# Side chain by side chain: an antibody against AllR

The target is the HTH-type transcriptional repressor AllR from Gammaproteobacteria.

Target sequence: MTEVRRRGRPGQQEPSAQKGAQALERGIAILQYLEKSGGSSSVSDISLNLDLPLSTTFRLLKVLEGADFVYQDAQLGWWHIGLGAFNIGSAYIHNRDVLSVGGPFMRRLDV

Starting antibody Fv, with heavy and light chains each numbered sequentially: VH: EVTLKESGPALVKPTQTLTLTCTFSGFSPSEEPMSFGWIRQPPGKALEWLANIYYVDKKQYNPSLKNRLTISKDTSKNQVVLTMTNMDPVDTATYYCARIYNYTYMVWGQGTMVTVSS VL: DIQMTQSPSSLSASVGDRVTITCLASEDIANFLAWYQQKPGKAPKLLIYAAQKLDSGVPSRFSGSGSGTDYTLTISSLQPEDFATYYCQQSLDTPPTFGGGTKVEIK

In silico complex, binder last:
């Protein structure tokens, strides 16, 4: 009666969900490595230092590029932290300023 | 500019182990990490990849030959070494070492011809 | 494995001719492609990397083009020193694989 209702879609969802979590972890690692590298690095250096296949590293960089988290220059093909990553990080700075105010600093709020 | 030179025996008997050494020399711009590969070419045939060793000490081998190949690097001697076991006449080829950047073989040694025969 | 198919396997041409060599990959290699020149008895020499970027010191008569699975090496005006065998190589995935080569001979 009720158990059969779940048979239609399970295999695709389970492997895709596990692949998606791994891809997210790897994408985060790429961004963290770029930050440690002064904001830019080559796909070869990223691949080698994170122990990821070159093709996998490139595909993940292209996904991050689509969200403006990174961009590739035309010279040596270096990848750089993009405006999308800065915009996400700036939300933390904005919230931090709000949390730090608790007195005279905010008394002169004009708007 | 880095240069590469292969050395090793010109003749090897079947079943013997081949050891090839690639010596790199010349000025590399300070502290630039280097990765290396080995490629062979049978007479009149196409290039065949054998093995890579990367500056992070990661190694990769041609899957069809992986049980026969060992690659290592001795930075104190400026050397990369390839060992290939159980040589056979079909392994007769020129063996090249090359410097790798981004999986591209940027600089090649002159090559060393290895003949495998009784 | 990504297979690389080069054509033609050989060609004859005269000095001054425009020469075109094709390399087909069995799957999209996203411009991770190199071209090498090899003269008889010599090691291969890198000409082009990233499908279209000339290596340092390579004459401007050499150019690379293409995308996806289809790539081309062009020599705009063949010189006597260009008679050689040319190889493509995909640099995207392991194992790195080479085309079968194109021998360019003097007519």
């Amino acid at each position: 009666m009720t158990e059969v209702r779940r048979r239609g879609r399970p295999g695709q969802q389970e492997p895709s969900a596990q692949k998606g979590a791994q891809a997210l972890e790897r994408g985060i690692a790429i961004l963290q490595y770029l930050e440690k590298s002064g904001g830019s690095s080559s796909v070869s250096d990223i691949s080698l230092n994170l122990d990821l296949p070159l093709s996998t590293t490139f595909r993940l960089l292209k996904v991050l590029e689509g969200a403006d988290f990174v961009y590739q220059d035309a010279q040596l093909g270096w990848w750089h932290i993009g405006l999308g990553a800065f915009n996400i990080g700036s939300a933390y700075i904005h919230n931090r300023d709000v949390l730090s105010v608790g007195g005279p600093f905010m008394r002169r709020l004009d708007v | 500019e880095v240069t590469l030179k292969e050395s090793g025996p010109a003749l090897v008997k079947p079943t013997q182990t081949l050891t090839l050494t690639c010596t790199f020399s010349g000025f590399s711009p300070s502290e630039e990490p280097m990765s290396f590969g080995w490629i062979r070419q049978p007479p009149g045939k196409a290039l065949e990849w054998l093995a890579n060793i990367y500056y992070v000490d990661k190694k990769q081998y041609n899957p069809s030959l992986k049980n026969r190949l060992t690659i290592s690097k001795d930075t104190s001697k400026n050397q990369v070494v390839l060992t290939m076991t159980n040589m056979d006449p079909v392994d007769t080829a020129t063996y090249y070492c090359a410097r790798i950047y981004n999986y591209t073989y940027m600089v090649w040694g002159q090559g060393t011809m290895v003949t495998v025969s009784s | 494995d990504i297979q690389m198919t080069q054509s033609p396997s050989s060609l004859s041409a005269s000095v001054g001719d425009r020469v075109t060599i094709t390399c087909l990959a069995s799957e999209d290699i996203a411009n991770f492609l190199a071209w090498y020149q090899q003269k008889p008895g010599k090691a291969p020499k890198l000409l082009i990397y990233a499908a279209q970027k000339l290596d340092s010191g390579v004459p401007s008569r050499f150019s690379g083009s293409g995308s996806g699975t289809d790539y081309t090496l062009t020599i705009s005006s063949l010189q006597p020193e260009d008679f050689a065998t040319y190889y493509c190589q995909q640099s995207l995935d392991t194992p790195p694989t080479f085309g079968g080569g194109t021998k360019v001979e003097i007519k």

Nothing here has been measured, and every structure and outcome is a computed prediction.

## 1. Light position 32

What happens when the light chain swaps F to L at position 32, in CDR-L1?

Result: Predicted binding is reduced. In the starting design, light F32 rests against a hydrophobic patch formed by target V43, L54 and F58. With leucine, the model cannot place the antibody reliably, so the new contacts are unknown. A smaller side chain may cover the patch less well.

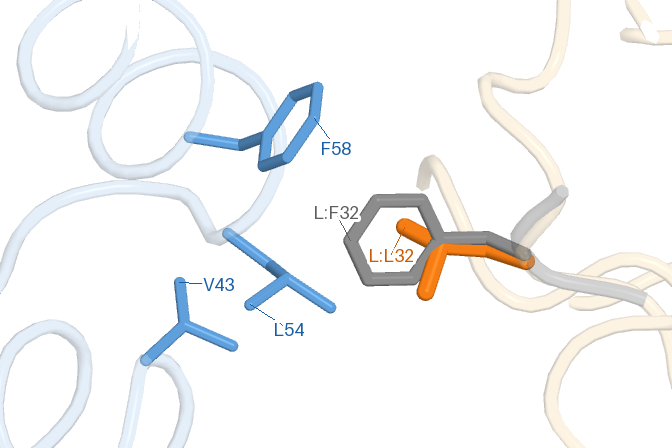
Light F to L at position 32, overlaid on the earlier pose, with the old side chain gray, the new one orange and target V43, L54 and F58 blue. Throughout, dashed lines are the polar contacts of just the one model drawn; the text counts only contacts that most of the models share.

## 2. Heavy positions 56 and 102

How does the heavy chain take V to I at position 56, in CDR-H2, with N to D at position 102, in CDR-H3?

Result: Predicted binding is essentially unchanged. Heavy I56 touches target L48 as valine does. Heavy D102 forms a hydrogen bond to target S44, which the asparagine only grazes, but the pair brings no net gain. The starting design remains the running best.

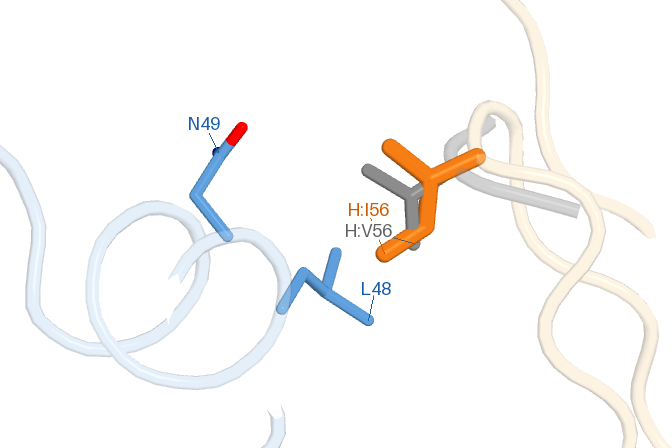
Heavy V to I at position 56, beside target L48 and N49.

## 3. Heavy position 33

What does heavy P to K at position 33, in CDR-H1, do?

Result: Predicted affinity is much higher. Proline has no lasting contact with the target, whereas heavy K33 forms a salt bridge with target D45. The long, positively charged side chain probably helps by reaching an acidic group that proline cannot engage. This candidate becomes the running best.

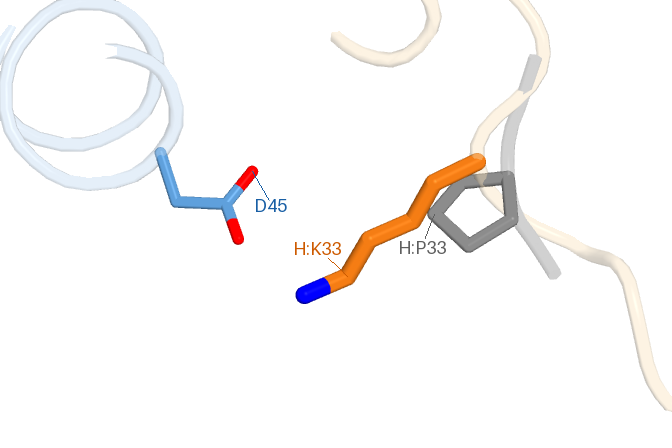
Heavy P to K at position 33, beside target D45.

## 4. Heavy positions 33 and 103

What if the heavy chain takes K to F at position 33 and, in CDR-H3, Y to F at position 103?

Result: The candidate underperforms badly in silico. Heavy F33 gives up the salt bridge to target D45 and finds no stable partner. Heavy F103 still meets target S44 and L54 and adds L48, but loses tyrosine's hydrogen bond to S47. The missing salt bridge is a likely cause, although the swaps are not separated here.

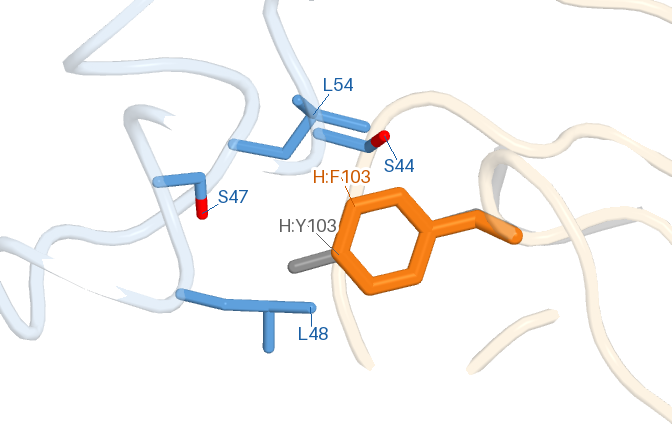
Heavy Y to F at position 103, with target S44, S47, L48 and L54.

## 5. Heavy position 56

How does heavy V to Y at position 56 fare?

Result: The calculation strongly disfavors it. Heavy V56 lies against target L48, while the tyrosine candidate yields no dependable pose. The site may prefer a compact side chain, but there are no new contacts to confirm that.

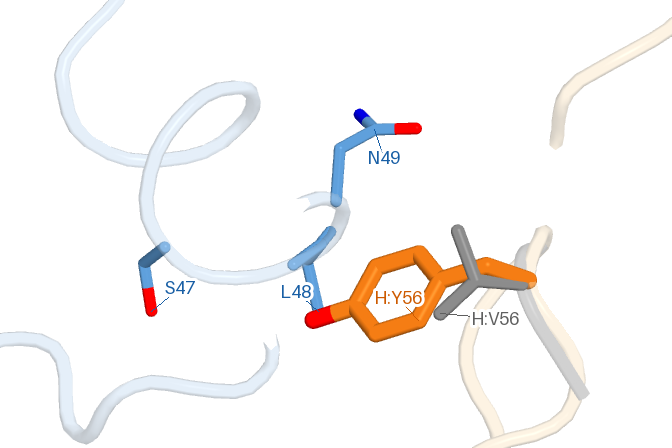
Heavy V to Y at position 56, overlaid on the earlier pose, with target S47, L48 and N49.

## 6. Heavy position 102

What comes of heavy N to R at position 102?

Result: Predicted affinity is lower. In the running best, heavy N102 sits against target S44 and hydrogen-bonds to it. Arginine only brushes target S44 and L76, which suggests that it is too long for this close polar contact.

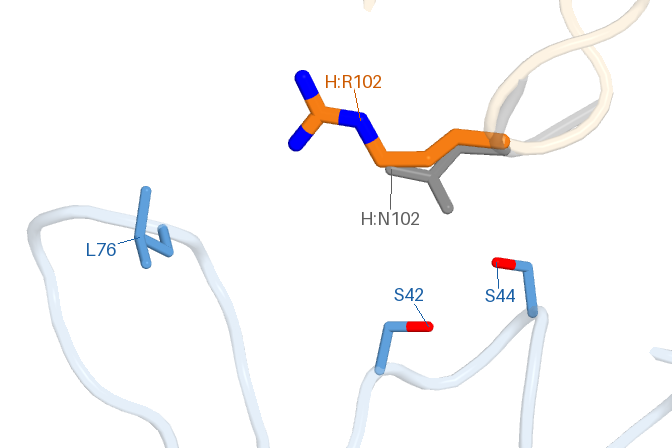
Heavy N to R at position 102, with target S42, S44 and L76.

## 7. Heavy positions 58 and 102

What about heavy K to N at position 58, in CDR-H2, together with heavy N to L at position 102?

Result: By the model, this candidate is far less likely to bind. The salt bridge from heavy K58 to target D51 fades to a glancing contact with the shorter, neutral asparagine. Heavy L102 skims target S42 and S44 without the hydrogen bond to S44. Either polar loss, or both, could be responsible.

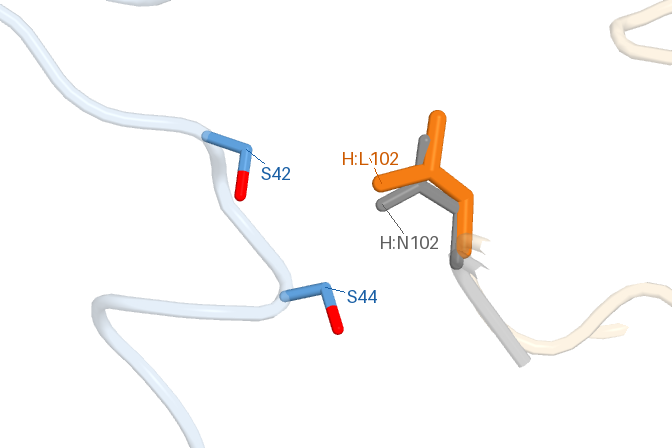
Heavy N to L at position 102, with target S42 and S44.

## 8. Heavy position 103

Where does heavy Y to V at position 103 lead?

Result: Predicted binding is improved. Heavy V103 keeps the contact with target L54 but drops tyrosine's contact with S44 and hydrogen bond to S47. Next door, the hydrogen bond between heavy N102 and target S44 now runs through the backbone, and light K53 gains one to the backbone of target Q75. The smaller side chain may let its neighbors settle more comfortably. Heavy V103 joins K33 in the running best.

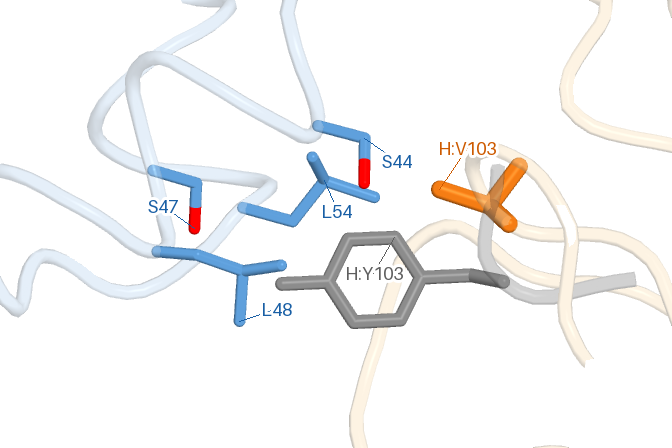
Heavy Y to V at position 103, with target S44, S47, L48 and L54.

## 9. Heavy position 55 and light position 30

What follows from heavy Y to F at position 55, in CDR-H2, plus light A to L at position 30, in CDR-L1?

Result: Predicted binding is sharply reduced. Heavy F55 touches target D45 and L48, but without a hydroxyl it loses the hydrogen bonds to D45 and N49. Light L30 trades alanine's contact with target F58 for faint ones with S55, F58 and R59. Light K53 also loses its bond to target Q75. The hydroxyl plausibly matters, but neither swap can take the blame alone.

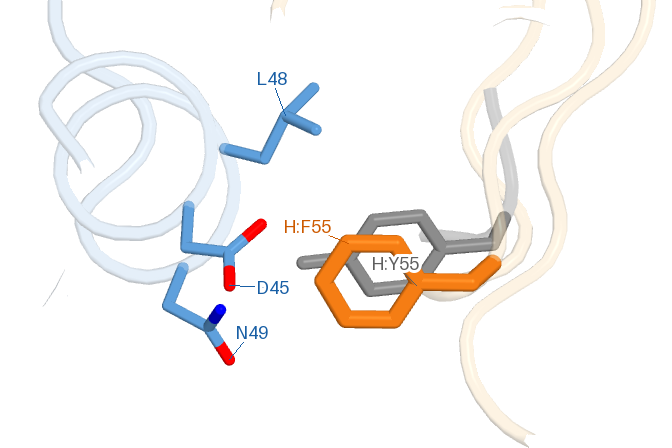
Heavy Y to F at position 55, with target D45, L48 and N49.

## 10. Light position 30

How does light A to H at position 30 compare?

Result: Predicted affinity is about the same. Histidine leans on target F58 just as alanine does, and its ring brings no evident benefit here. The running best keeps alanine.

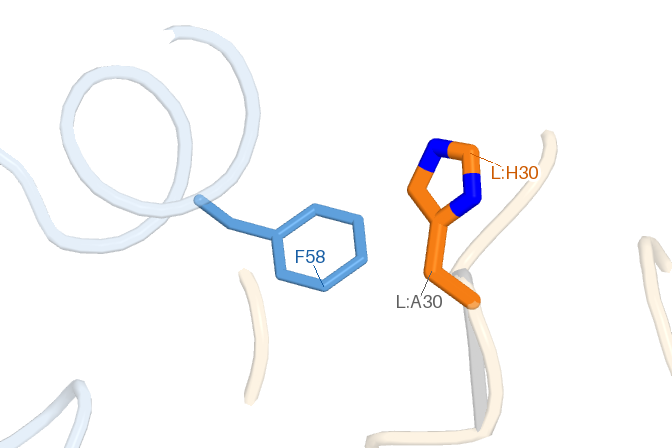
Light A to H at position 30, beside target F58.

## 11. Heavy position 102 and light position 30

What happens when heavy N to D at position 102 accompanies light A to H at position 30?

Result: The pair outperforms the running best in silico. The direct contacts stay the same: heavy D102 keeps the backbone hydrogen bond with target S44, and light H30 meets target F58. Elsewhere, light N31, F32 and A50 all come to rest against target L76, which may explain the gain.

Histidine alone is neutral in candidate 10, so aspartate appears to help in this setting, though it shows no gain among the different residues of candidate 2. Both swaps are carried forward.

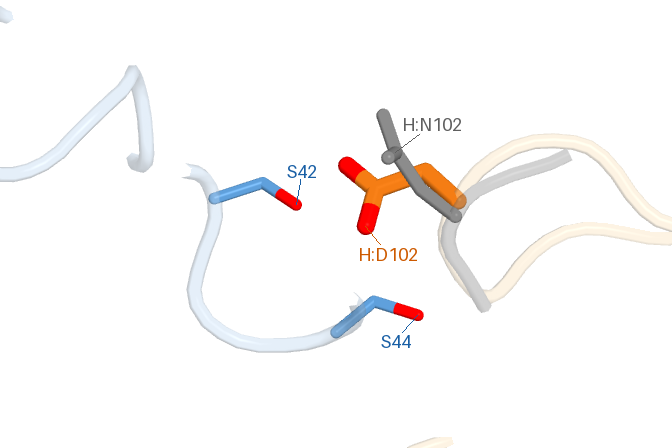
Heavy N to D at position 102, with target S42 and S44.

## 12. Heavy position 56

What does heavy V to Y at position 56 do in this updated background?

Result: The calculation disfavors it. This time tyrosine has a defined pose, keeping valine's contact with target L48 while also touching and hydrogen-bonding to N49. These contacts do not explain the drop, and they show that an added hydrogen bond is no guarantee of a better prediction.

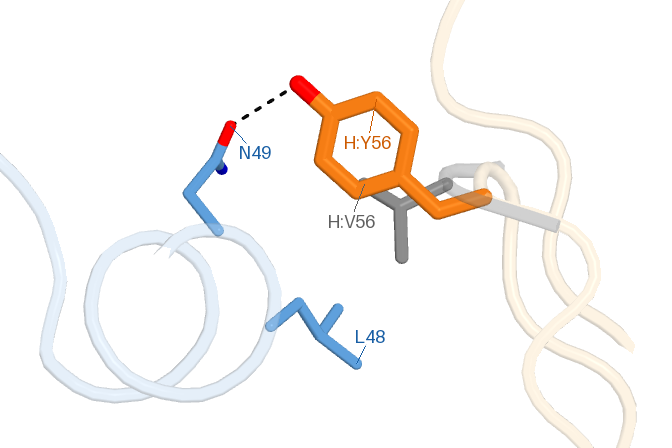
Heavy V to Y at position 56, with target L48 and N49.

## 13. Light position 30

What is the effect of light H to L at position 30?

Result: The candidate is less likely to bind, by the model. Leucine retains the contact with target F58, so the cost probably lies elsewhere. Heavy K58 loses its salt bridge to target D51, and light N31 and F32 leave target L76. New contacts from heavy V103 to target S44 and from light L92 to target L54 apparently do not compensate.

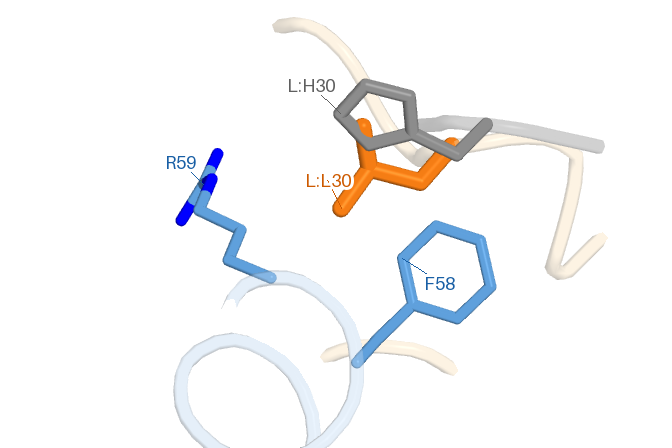
Light H to L at position 30, with target F58 and R59.

## 14. Heavy position 102

How does the design respond to heavy D to S at position 102?

Result: Predicted binding is reduced. Serine makes its own hydrogen bond to target S44 in place of the backbone one, but light N31, F32 and A50 all lose target L76. Being small and polar seems insufficient here, and aspartate may support an arrangement that brings the light chain against the target.

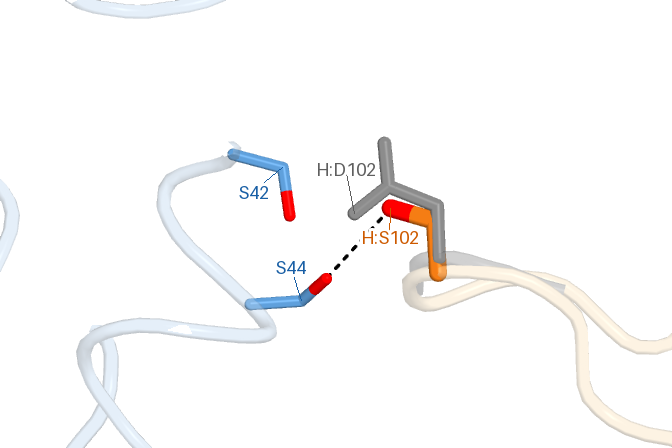
Heavy D to S at position 102, with target S42 and S44.

## 15. Heavy position 55

What if the heavy chain swaps Y to E at position 55?

Result: Predicted affinity is much lower. Heavy Y55 hydrogen-bonds to target D45 and N49 and lies against L48. Glutamate instead puts a negative charge close to the negative D45. The pose shifts, and light N31, F32 and A50 part from target L76. Charge repulsion likely compounds the loss of tyrosine's contacts.

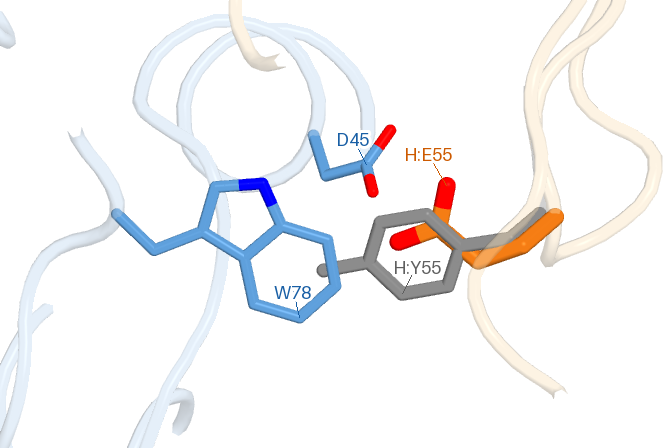
Heavy Y to E at position 55, with the old binder overlaid on the new pose and target D45 and W78 drawn.

## 16. Heavy position 33 and light position 52

How do heavy K to R at position 33 and light Q to N at position 52, in CDR-L2, fare together?

Result: They underperform in silico. Heavy R33 preserves the salt bridge to target D45, though without lysine's snug contact. The shorter light N52 no longer holds target Q75, and light N31, F32 and A50 lose target L76. Both swaps are conservative, which hints that reach and shape matter, but their effects cannot be told apart.

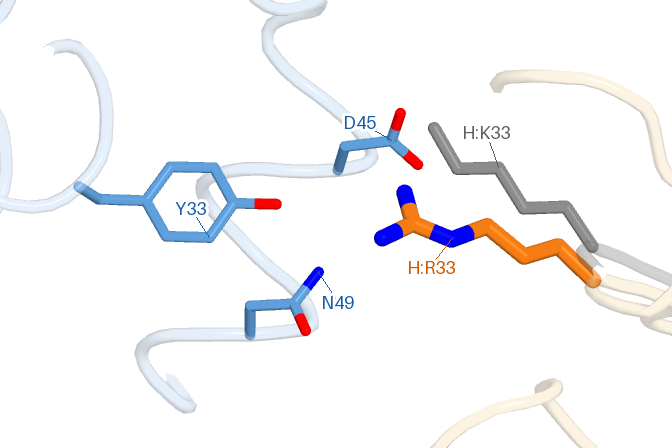
Heavy K to R at position 33, with target Y33, D45 and N49.

## 17. Light position 32

What does light F to W at position 32 bring?

Result: Predicted binding is greatly reduced. Tryptophan still covers target V43, L54 and F58 but loses L76, as do light N31 and A50. Heavy D102 exchanges its backbone hydrogen bond with target S44 for a side-chain one. The larger ring may hold the light chain out of position, and with leucine also disfavored, phenylalanine looks like the best size tried.

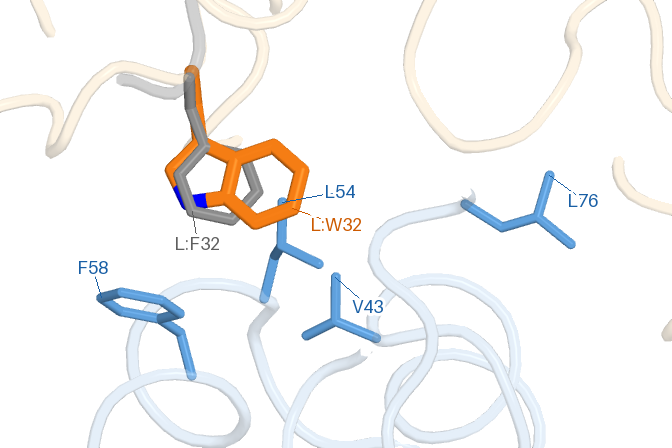
Light F to W at position 32, with target V43, L54, F58 and L76.

## What AllR wants from a binder

The overall best is candidate 11, which carries heavy K33, D102 and V103 and light H30. Its interface is modelled with confidence, and its predicted binding is greatly improved over the start.

Final sequence: VH: EVTLKESGPALVKPTQTLTLTCTFSGFSPSEEKMSFGWIRQPPGKALEWLANIYYVDKKQYNPSLKNRLTISKDTSKNQVVLTMTNMDPVDTATYYCARIYDVTYMVWGQGTMVTVSS VL: DIQMTQSPSSLSASVGDRVTITCLASEDIHNFLAWYQQKPGKAPKLLIYAAQKLDSGVPSRFSGSGSGTDYTLTISSLQPEDFATYYCQQSLDTPPTFGGGTKVEIK

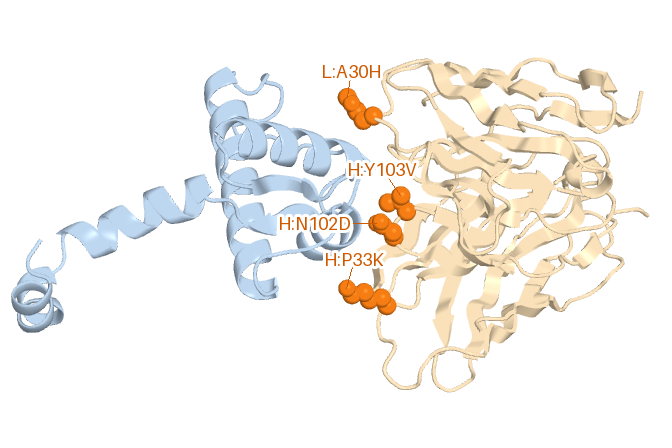
The whole final complex, with the target pale blue, the binder pale orange and the side chains that differ from the start as orange spheres.

The predictions favor positive charges opposite the target's acids: heavy K33 facing target D45, the largest gain from a single swap, and probably heavy K58 facing target D51. They also favor tyrosine at heavy 55, which hydrogen-bonds to target D45 and N49. Around target L48, it is joined by heavy Y54 and a compact hydrophobic residue at heavy 56.

On the hydrophobic surface of target V43, L54, F58 and L76, the model prefers phenylalanine at light 32, with a small valine at heavy 103. Aspartate at heavy 102, beside target S44, and histidine at light 30, beside target F58, are favored together, probably because the light chain then also reaches target L76. Light Q52 and K53 hold the neighboring target Q75.

The calculations argue against an acid at heavy 55, tyrosine at heavy 56, arginine or serine at heavy 102, leucine at light 30, and leucine or tryptophan at light 32. Several disfavored swaps keep their nearest partner while contacts disappear elsewhere, especially at target L76, so the predictions favor side chains that leave the rest of the interface seated.